Shaping a nanobody against a Flavobacteriaceae plasmid stabilization protein

The target is a plasmid stabilization system protein from Flavobacteriaceae, or possibly one domain of it. The site is a largely helical surface where hydrophobic side chains lie among polar and charged ones. The binder is a 118-residue nanobody, numbered sequentially along its chain. All structures and outcomes here are computed, with each mutation's effect inferred from how a model rates the predicted interface.

Target sequence: MNVIWTPTAELSFVKELDKISKKWSINEIIDFINLVDDFVKKLELGLIEGKGSPKTNLRSFVISKQTTLYFDVFEDTQTIELLLFWNNKDNPKELKEFLNI

Starting nanobody: QVQLVETGGGLVQAGGSLRLSCATSGFTSGLVFMGWYRQAPGKERELVASIVVDDYINYADSVKGRFTISRDNAKNTISLEMNSLKPDDTAVYYCNIRGIGYGSGNNWGQGTQVTVSS

Here is the predicted structure of the unmutated complex.
């Protein structure tokens, strides 16, 4: 599978790192980066699929207890688009806005 | 592909200074972690200094006040200025860089030897 990072996914990943840096240490930052790297690698290899949605190609995966990743799967092109690293403590009204749903 | 090249290692007397540089190329997206690790004989590799994104800088307690990490985006280099060097700083120093986006990931240089004589 080919994994593509959308601009929103890149910005939200950086925002999650910034939030971790304000509350935790370098160890927690490195742990989070490693969790994301491991998840992306598993997506590339087809080892995980995430939780599906009845409407679309949209899927989700809980990266940590603080962060959920939303992504699209396009089976016809063997492509995964990372959409948003969502902080689970953020306002759920904003989630719909980021995902255009 | 991604390439990292460390330079600036060598032999120096205790109290001396060295500047390590990590030249980076081949990254297709932004960098989120830029770190210097070191490994002494018989010890595990340890994080010495790091920059997360643009502005979160961390140092190991053993080097605080003596080492300074910096980034030059125009030259695509990450540097470690090492002052007041001690024999305990003797190690192979490795650059570690992590990017985001397509093809990016966890990247290591070949290492550069730093030897501090008493």
């Amino acid at each position: 599978m080919n994994v593509i990072w959308t601009p929103t996914a890149e910005l939200s990943f950086v925002k999650e790192l910034d939030k971790i840096s304000k509350k935790w240490s370098i160890n927690e930052i490195i742990d989070f980066i490693n969790l994301v790297d491991d998840f992306v690698k598993k997506l590339e290899l087809g080892l995980i699929e995430g939780k599906g949605s009845p409407k679309t190609n949209l899927r989700s995966f809980v990266i940590s207890k603080q962060t959920t990743l939303y992504f699209d799967v396009f089976e016809d092109t063997q492509t995964i688009e990372l959409l948003l690293f969502w902080n689970n403590k953020d306002n759920p009204k904003e989630l719909k806005e980021f995902l255009n749903i | 592909q991604v390439q990292l090249v460390e330079t600036g290692g060598g032999l120096v007397q205790a109290g001396g200074s060295l500047r390590l540089s990590c030249a980076t190329s081949g990254f297709t997206s932004g960098l989120v972690f830029m770190g210097w690790y070191r490994q002494a004989p018989g010890k595990e590799r340890e994080l010495v200094a790091s920059i997360v994104v643009d502005d979160y800088i961390n140092y190991a307690d053993s080097v605080k006040g003596r080492f300074t990490i910096s980034r030059d985006n125009a030259k695509n280099t990450i540097s470690l200025e090492m002052n007041s060097l001690k024999p305990d700083d003797t190690a192979v120093y490795y650059c570690n860089i992590r990017g985001i986006g397509y093809g990016s990931g966890n990247n290591w240089g070949q290492g550069t030897q730093v030897t501090v004589s008493s």

In the starting model, CDR1 places Val32 against target Phe13 and Leu17, and Phe33 against target Ile30 and Ile33. CDR2 covers the target's Val14, Leu17, Ser21, Ile26 and Ile29, with framework Leu47 also meeting Ile26. In CDR3, Arg98 reaches target Ile33, Asn34 and Asp37, while Ile100 rests on target Trp5, Glu10 and Phe13. Each mutant is made from, and compared with, the incumbent, meaning the best design so far. Mutated positions always belong to the binder.

The first mutant changes Val53 to Asn and Asp54 to Glu in CDR2, for a predicted gain. Asn53 keeps valine's contacts with target Val14 and Leu17 and adds a hydrogen bond to the Val14 backbone, while binder Val52 now reaches Leu17. Position 54 has no lasting contact either way, so the amide is the likelier contributor, though it is not tested alone. This mutant becomes the incumbent.

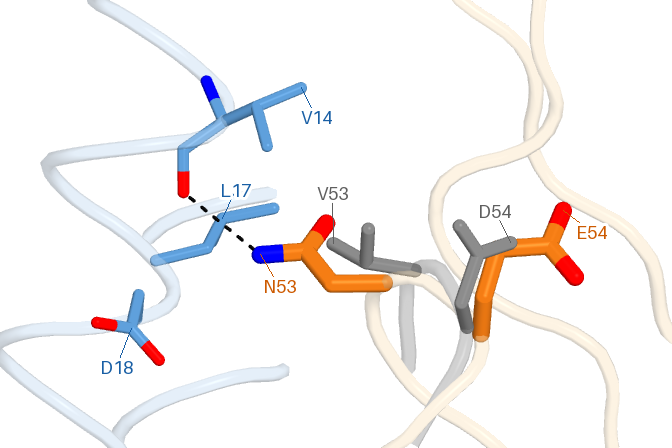
Val53 to Asn and Asp54 to Glu near target Val14, Leu17 and Asp18, with old side chains gray, new ones orange and target residues blue. Each close-up shows one of several predicted models, with close polar atoms joined by dashes; a bond that most other predictions lack is treated as absent in the text.

Combining Ser50 to Gly, Tyr56 to Ile, Arg98 to Lys and Gly105 to Thr brings a large predicted loss, and no reliable pose emerges. In the incumbent, Tyr56 lies on target Ser21 and Ile29, and Arg98 hydrogen-bonds to target Asn34. The other two positions only graze the target, so losing the ring or the guanidinium group is the more plausible cause.

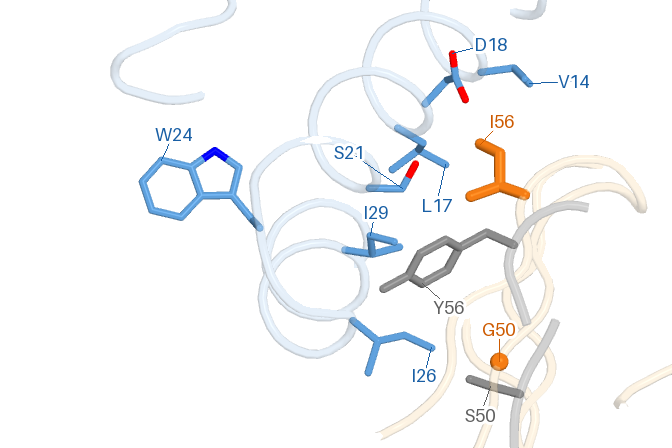
Tyr56 to Ile and Ser50 to Gly, with target Leu17, Ser21, Ile26 and Ile29.

Asn53 to Thr with Asn58 to His is predicted to be tolerated, with no clear change. Thr53 still touches target Val14 and Leu17 but lacks the backbone hydrogen bond, and His58 meets target Ile26 as asparagine did. Binder Ser29 gains a hydrogen bond to target Glu10, so the changes may offset each other. The incumbent stays.

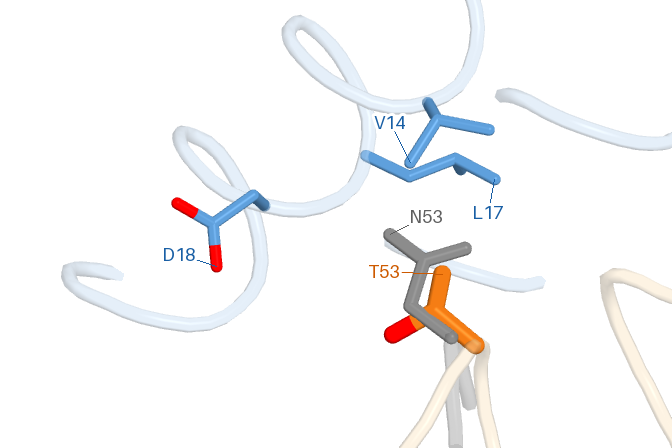
Asn53 to Thr beside target Val14, Leu17 and Asp18.

With Leu31 to Ile, Asp55 to Ser, Asn58 to His and Ser104 to Gly, the modelled interaction gets stronger. Ser55 removes a negative charge near target Asp18, and neighboring Tyr56 trades its contact with target Ile29 for packing on Asp18 and Lys22 and a hydrogen bond to Asp18. His58 stays on target Ile26, while positions 31 and 104 make no consistent contact. Relief of repulsion is a reasonable but unisolated explanation. All four mutations are carried forward.

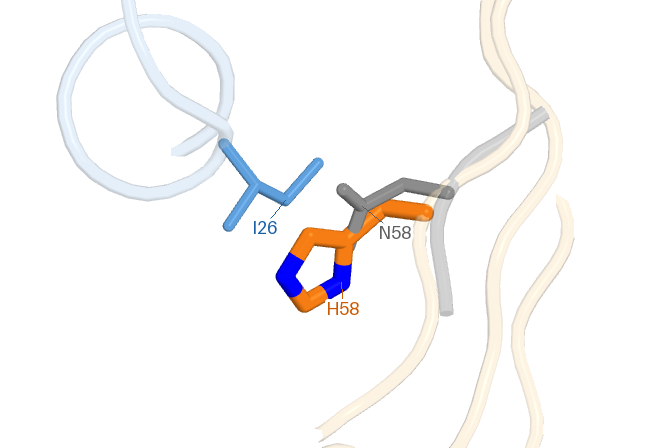
Asn58 to His beside target Ile26.

His58 to Val together with Arg98 to Ser is predicted to be severely damaging, leaving the binder without a convincing pose. The incumbent uses these side chains to reach target Ile26, Ile33 and Asn34. Serine is probably too short to do arginine's job, although the valine may share the blame.

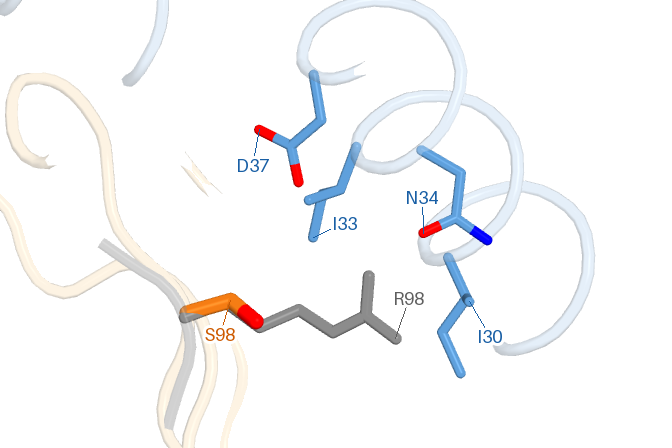
Arg98 to Ser, laid onto the incumbent's pose, with target Ile30, Ile33, Asn34 and Asp37.

A CDR3 mutant, Gly99 to Ser and Tyr102 to Arg, comes out ahead in the prediction. Tyr102 only brushed target Ile4, and neither new residue holds a contact, so the contacts do not explain the gain. This mutant takes over as the incumbent.

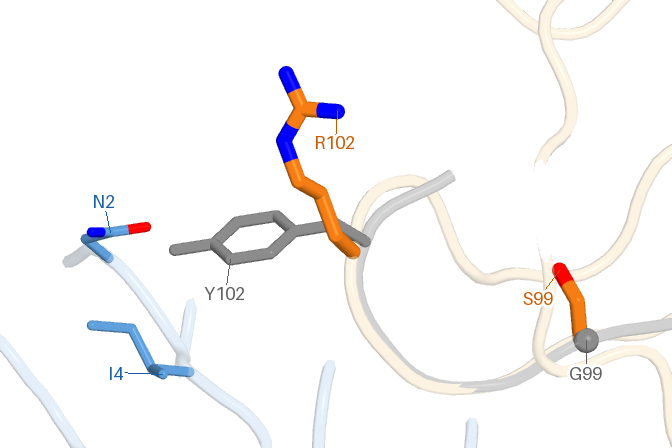
Tyr102 to Arg and Gly99 to Ser, with target Asn2 and Ile4.

Changing Phe33 to Tyr and Arg98 to Glu gives a predicted loss. Tyr33 preserves the ring's packing on target Ile30 and Ile33. Glu98 touches Ile33, but gives up the hydrogen bond to target Asn34 and brings a negative charge close to target Asp37, making the charge reversal the main suspect.

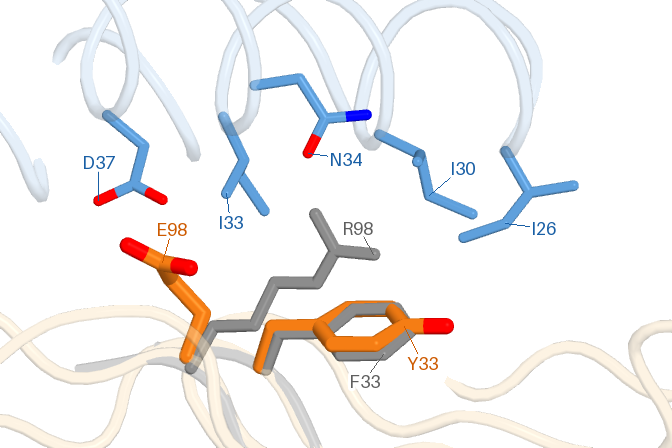
Phe33 to Tyr and Arg98 to Glu, with target Ile30, Ile33, Asn34 and Asp37.

Gly105 to Tyr plus Asn106 to Ala comes out behind in the prediction. Neither CDR3 position engages the target steadily before or after, and binder Arg98 even gains a salt bridge to target Asp37. The contacts leave this loss unexplained.

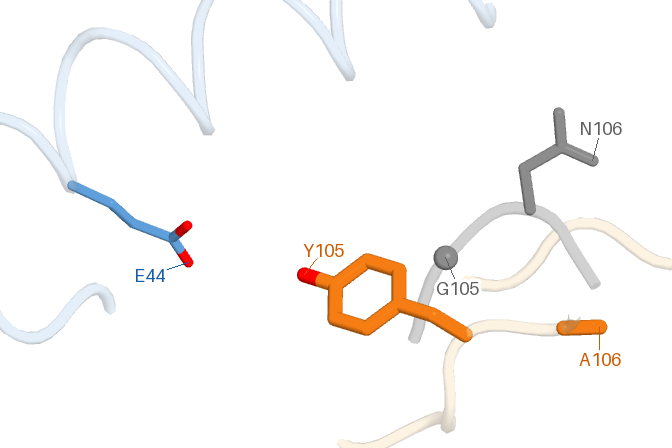
Gly105 to Tyr and Asn106 to Ala, with the old binder laid onto the new pose and target Glu44 drawn.

The modelled interaction gets much weaker with Tyr56 to Leu, His58 to Ser, Ile100 to Thr and Gly101 to Gln. Leu56 loses tyrosine's hold on target Asp18 and Lys22, and Ser58 scarcely reaches target Ile26. Thr100 keeps its packing and adds hydrogen bonds to target Trp5 and Glu10, while Gln101 finds no partner. The new polar contacts apparently cannot make up for what CDR2 surrenders.

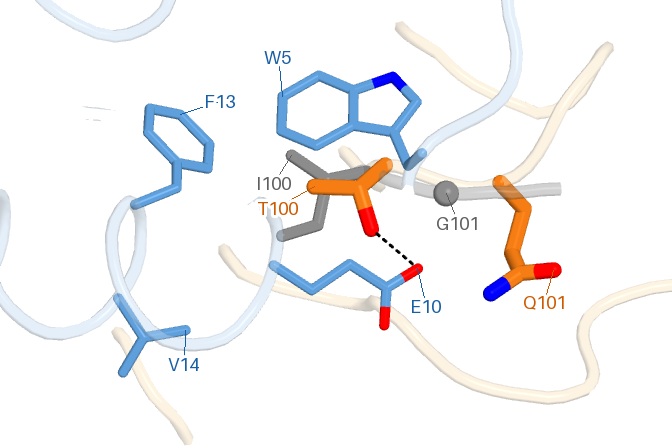
Ile100 to Thr and Gly101 to Gln near target Trp5, Glu10 and Phe13.

Pairing Arg98 to His with Gly101 to Leu produces a large predicted loss. His98 lies against target Ile33 and Asp37 without the hydrogen bond to Asn34. Leu101 makes no lasting contact where glycine skimmed target Trp5 and Glu10. Either the missing bond or a less flexible loop could be responsible.

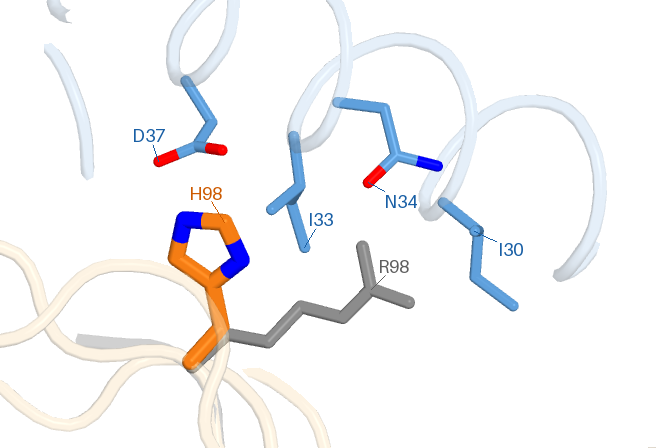
Arg98 to His among target Ile30, Ile33, Asn34 and Asp37.

Phe33 to Leu, Tyr56 to His, Ile100 to Glu and Gly101 to Val are together predicted to be highly damaging, and the model cannot place the binder with confidence. Three contact residues change at once. Among the possible causes, Glu100 would put a carboxylate beside target Glu10 and the rings of Trp5 and Phe13, where isoleucine packed.

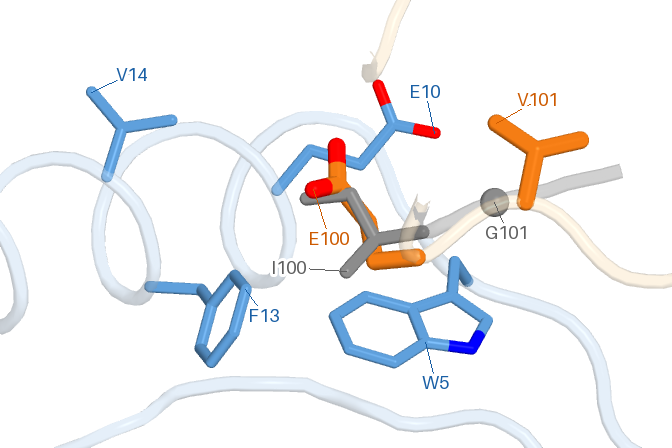
Ile100 to Glu and Gly101 to Val near target Trp5, Glu10 and Phe13.

A mutant carrying Phe33 to Leu, Val52 to Leu, His58 to Tyr and Ile100 to Ala falls far behind in the prediction. The pose shifts, and Ala100 leaves target Glu10 and picks up Val36 and Asp37. Leu33 and Tyr58 still make contact, but Leu52 loses target Ile29, binder Val32 leaves target Phe13 and Leu17, and Asn53 loses its hydrogen bond. Shape seems to matter as well as hydrophobicity.

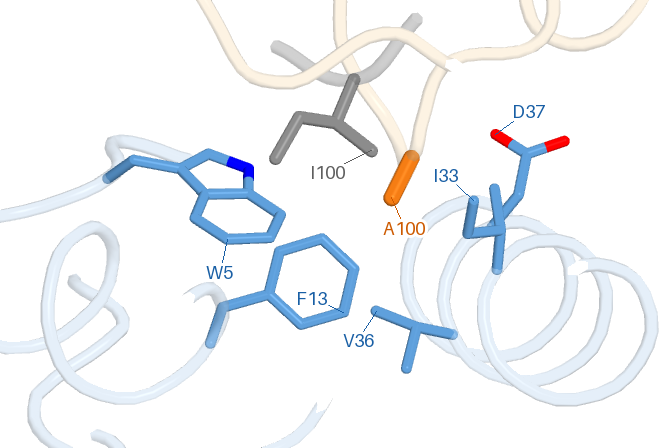
Ile100 to Ala, with the old binder laid onto the new pose, near target Trp5, Phe13, Val36 and Asp37.

Val52 to Leu with Asn106 to Asp gives a large predicted loss. Leu52 still touches target Leu17 and Ile29, but the pose moves again: binder Val32 and Asn53 lose Leu17, and the bond to the target's Val14 backbone disappears. Position 106 stays out of contact, which suggests that the longer leucine pushes its neighbors out of place.

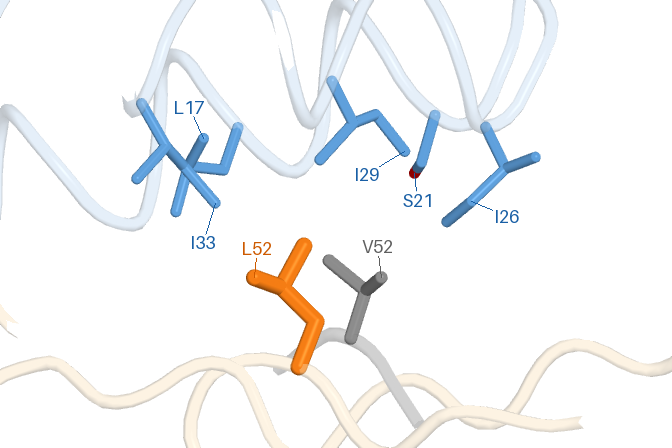
Val52 to Leu among target Leu17, Ser21, Ile26 and Ile29.

With Val32 to Pro and Tyr56 to Leu, the modelled interaction gets weaker. Pro32 keeps target Phe13 but exchanges Leu17 for Ile33. Leu56, lacking both ring and hydroxyl, only grazes target Asp18 and Ser21. Both mutations give up contacts, so either could contribute.

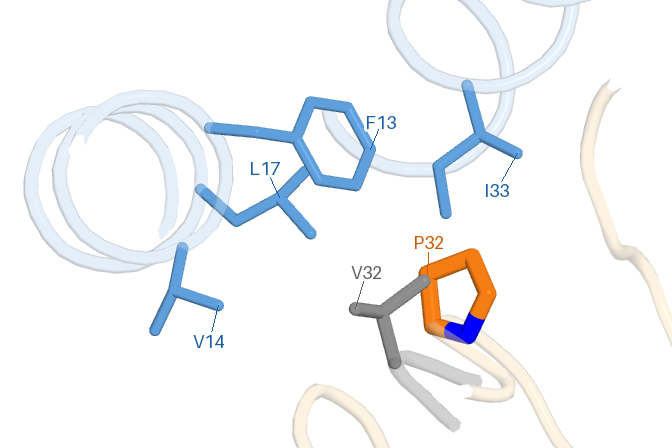
Val32 to Pro near target Phe13, Leu17 and Ile33.

Introducing Val52 to Phe, Tyr56 to Arg, Gly101 to His and Gly105 to Val is predicted to be very damaging. Arg56 forms a salt bridge with target Asp18 but loses tyrosine's packing, His101 hydrogen-bonds to target Glu10, and Val105 makes no contact. Phe52 reaches target Ser21 and Ile26 while both it and binder Val32 lose Leu17, again suggesting that bulk at position 52 disturbs the fit.

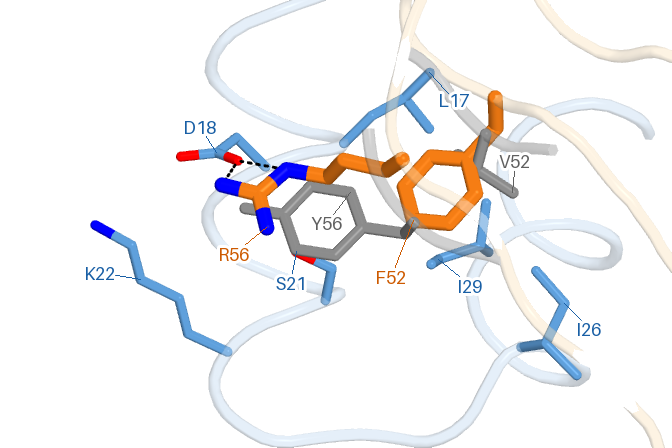
Val52 to Phe and Tyr56 to Arg, with target Leu17, Asp18, Ser21, Ile26 and Ile29.

Tyr56 to His, Ile100 to Arg, Gly101 to Lys and Asn106 to Leu add up to a large predicted loss, with no dependable pose. Histidine may fall short of tyrosine's reach toward target Asp18. Arginine and lysine could complement target Glu10, but may fit poorly against the neighboring Trp5 and Phe13.

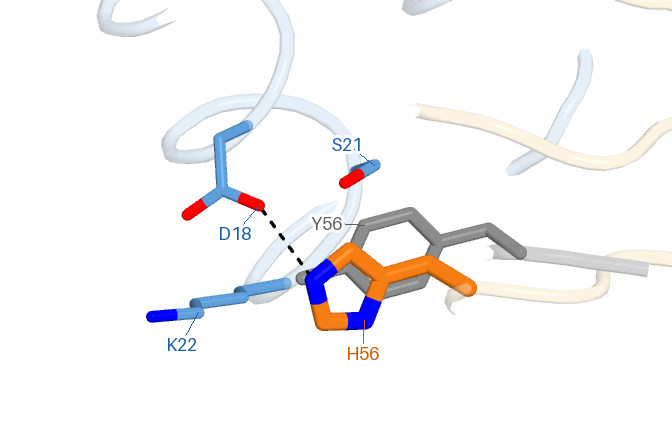
Tyr56 to His beside target Asp18, Ser21 and Lys22.

The combination of Asn53 to Ile, Tyr56 to Ser, Ile100 to His and Gly101 to Phe comes out far behind in the prediction. Ile53 packs on target Val14, Leu17 and Asp18 without a hydrogen bond, and Ser56 retains only a glancing contact with target Ser21. His100 and Phe101 both engage the target around Glu10, so the more visible damage is in CDR2.

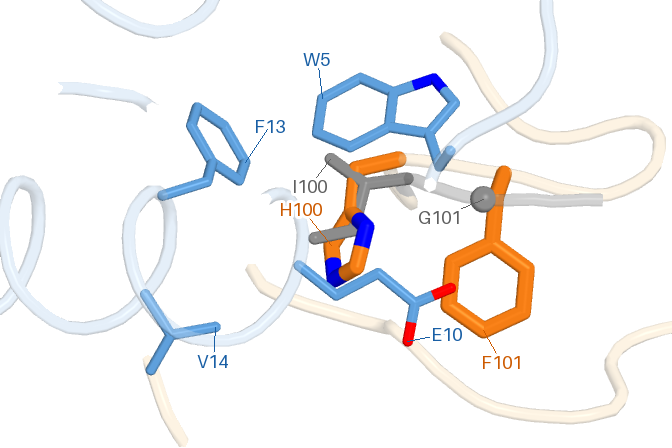
Ile100 to His and Gly101 to Phe near target Trp5, Glu10 and Phe13.

For Asn53 to Lys with Gly101 to Leu, the modelled interaction gets much weaker. Lys53 touches target Val14 but loses the backbone bond and Leu17, which binder Val52 also leaves. Leu101 hardly meets target Glu10. Since this leucine appeared in an earlier large loss, lysine cannot be blamed alone.

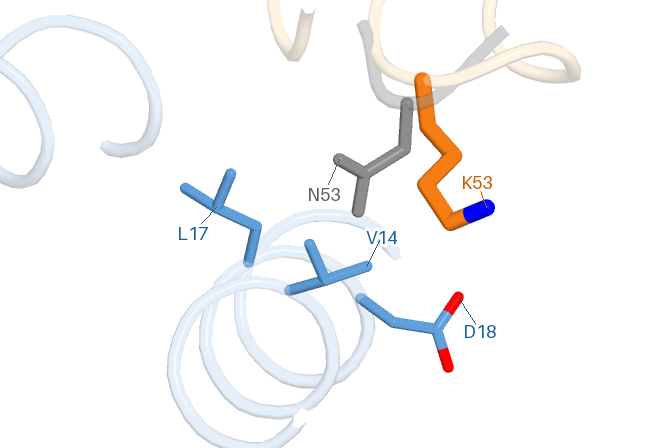
Asn53 to Lys beside target Val14, Leu17 and Asp18.

Val32 to Ile, Asn53 to Arg, Ile100 to Val and Gly104 to Ser yield a predicted loss. Ile32 adds contact with target Ile33, and Arg53 swaps the backbone bond for a salt bridge to target Asp18. The shorter Val100 loses target Glu10, while Ser104 brushes target Trp5. A new salt bridge is again not enough.

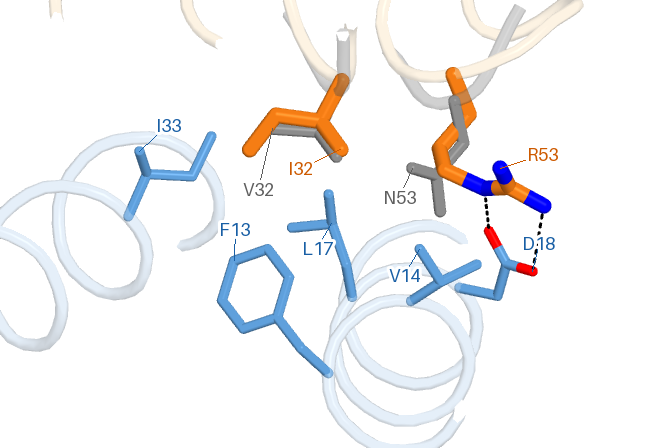
Val32 to Ile and Asn53 to Arg, with target Phe13, Val14, Leu17, Asp18 and Ile33.

The best design is therefore the incumbent established by Gly99 to Ser and Tyr102 to Arg. It also carries Ile31, Asn53, Glu54, Ser55, His58 and Gly104. Its interface is confidently modelled, and it comes out far ahead of the start in the prediction.

Final nanobody: QVQLVETGGGLVQAGGSLRLSCATSGFTSGIVFMGWYRQAPGKERELVASIVNESYIHYADSVKGRFTISRDNAKNTISLEMNSLKPDDTAVYYCNIRSIGRGGGNNWGQGTQVTVSS

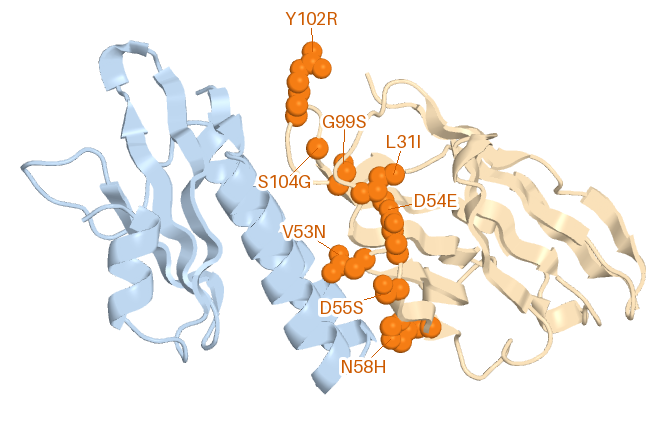
The final complex, with the target pale blue, the binder pale orange and side chains that differ from the start as orange spheres.

The predictions favor close hydrophobic packing along this target's helices: Val32 on target Phe13 and Leu17, Phe33 on Ile30 and Ile33, a compact Val52 on Leu17 and Ile29, Leu47 and His58 on Ile26, and Ile100 on Trp5, Glu10 and Phe13. Around that core, they favor a small polar residue at binder position 53, a tyrosine at 56 that both packs on and hydrogen-bonds to target Asp18, and an arginine at 98 reaching target Asn34.

They disfavor extra bulk at position 52, replacing Gly101, placing acidic side chains near target Asp18 or Asp37, and trading established packing for a new salt bridge. Because every mutant combines several mutations, these preferences are inferences from patterns, and whether any design really binds remains unknown.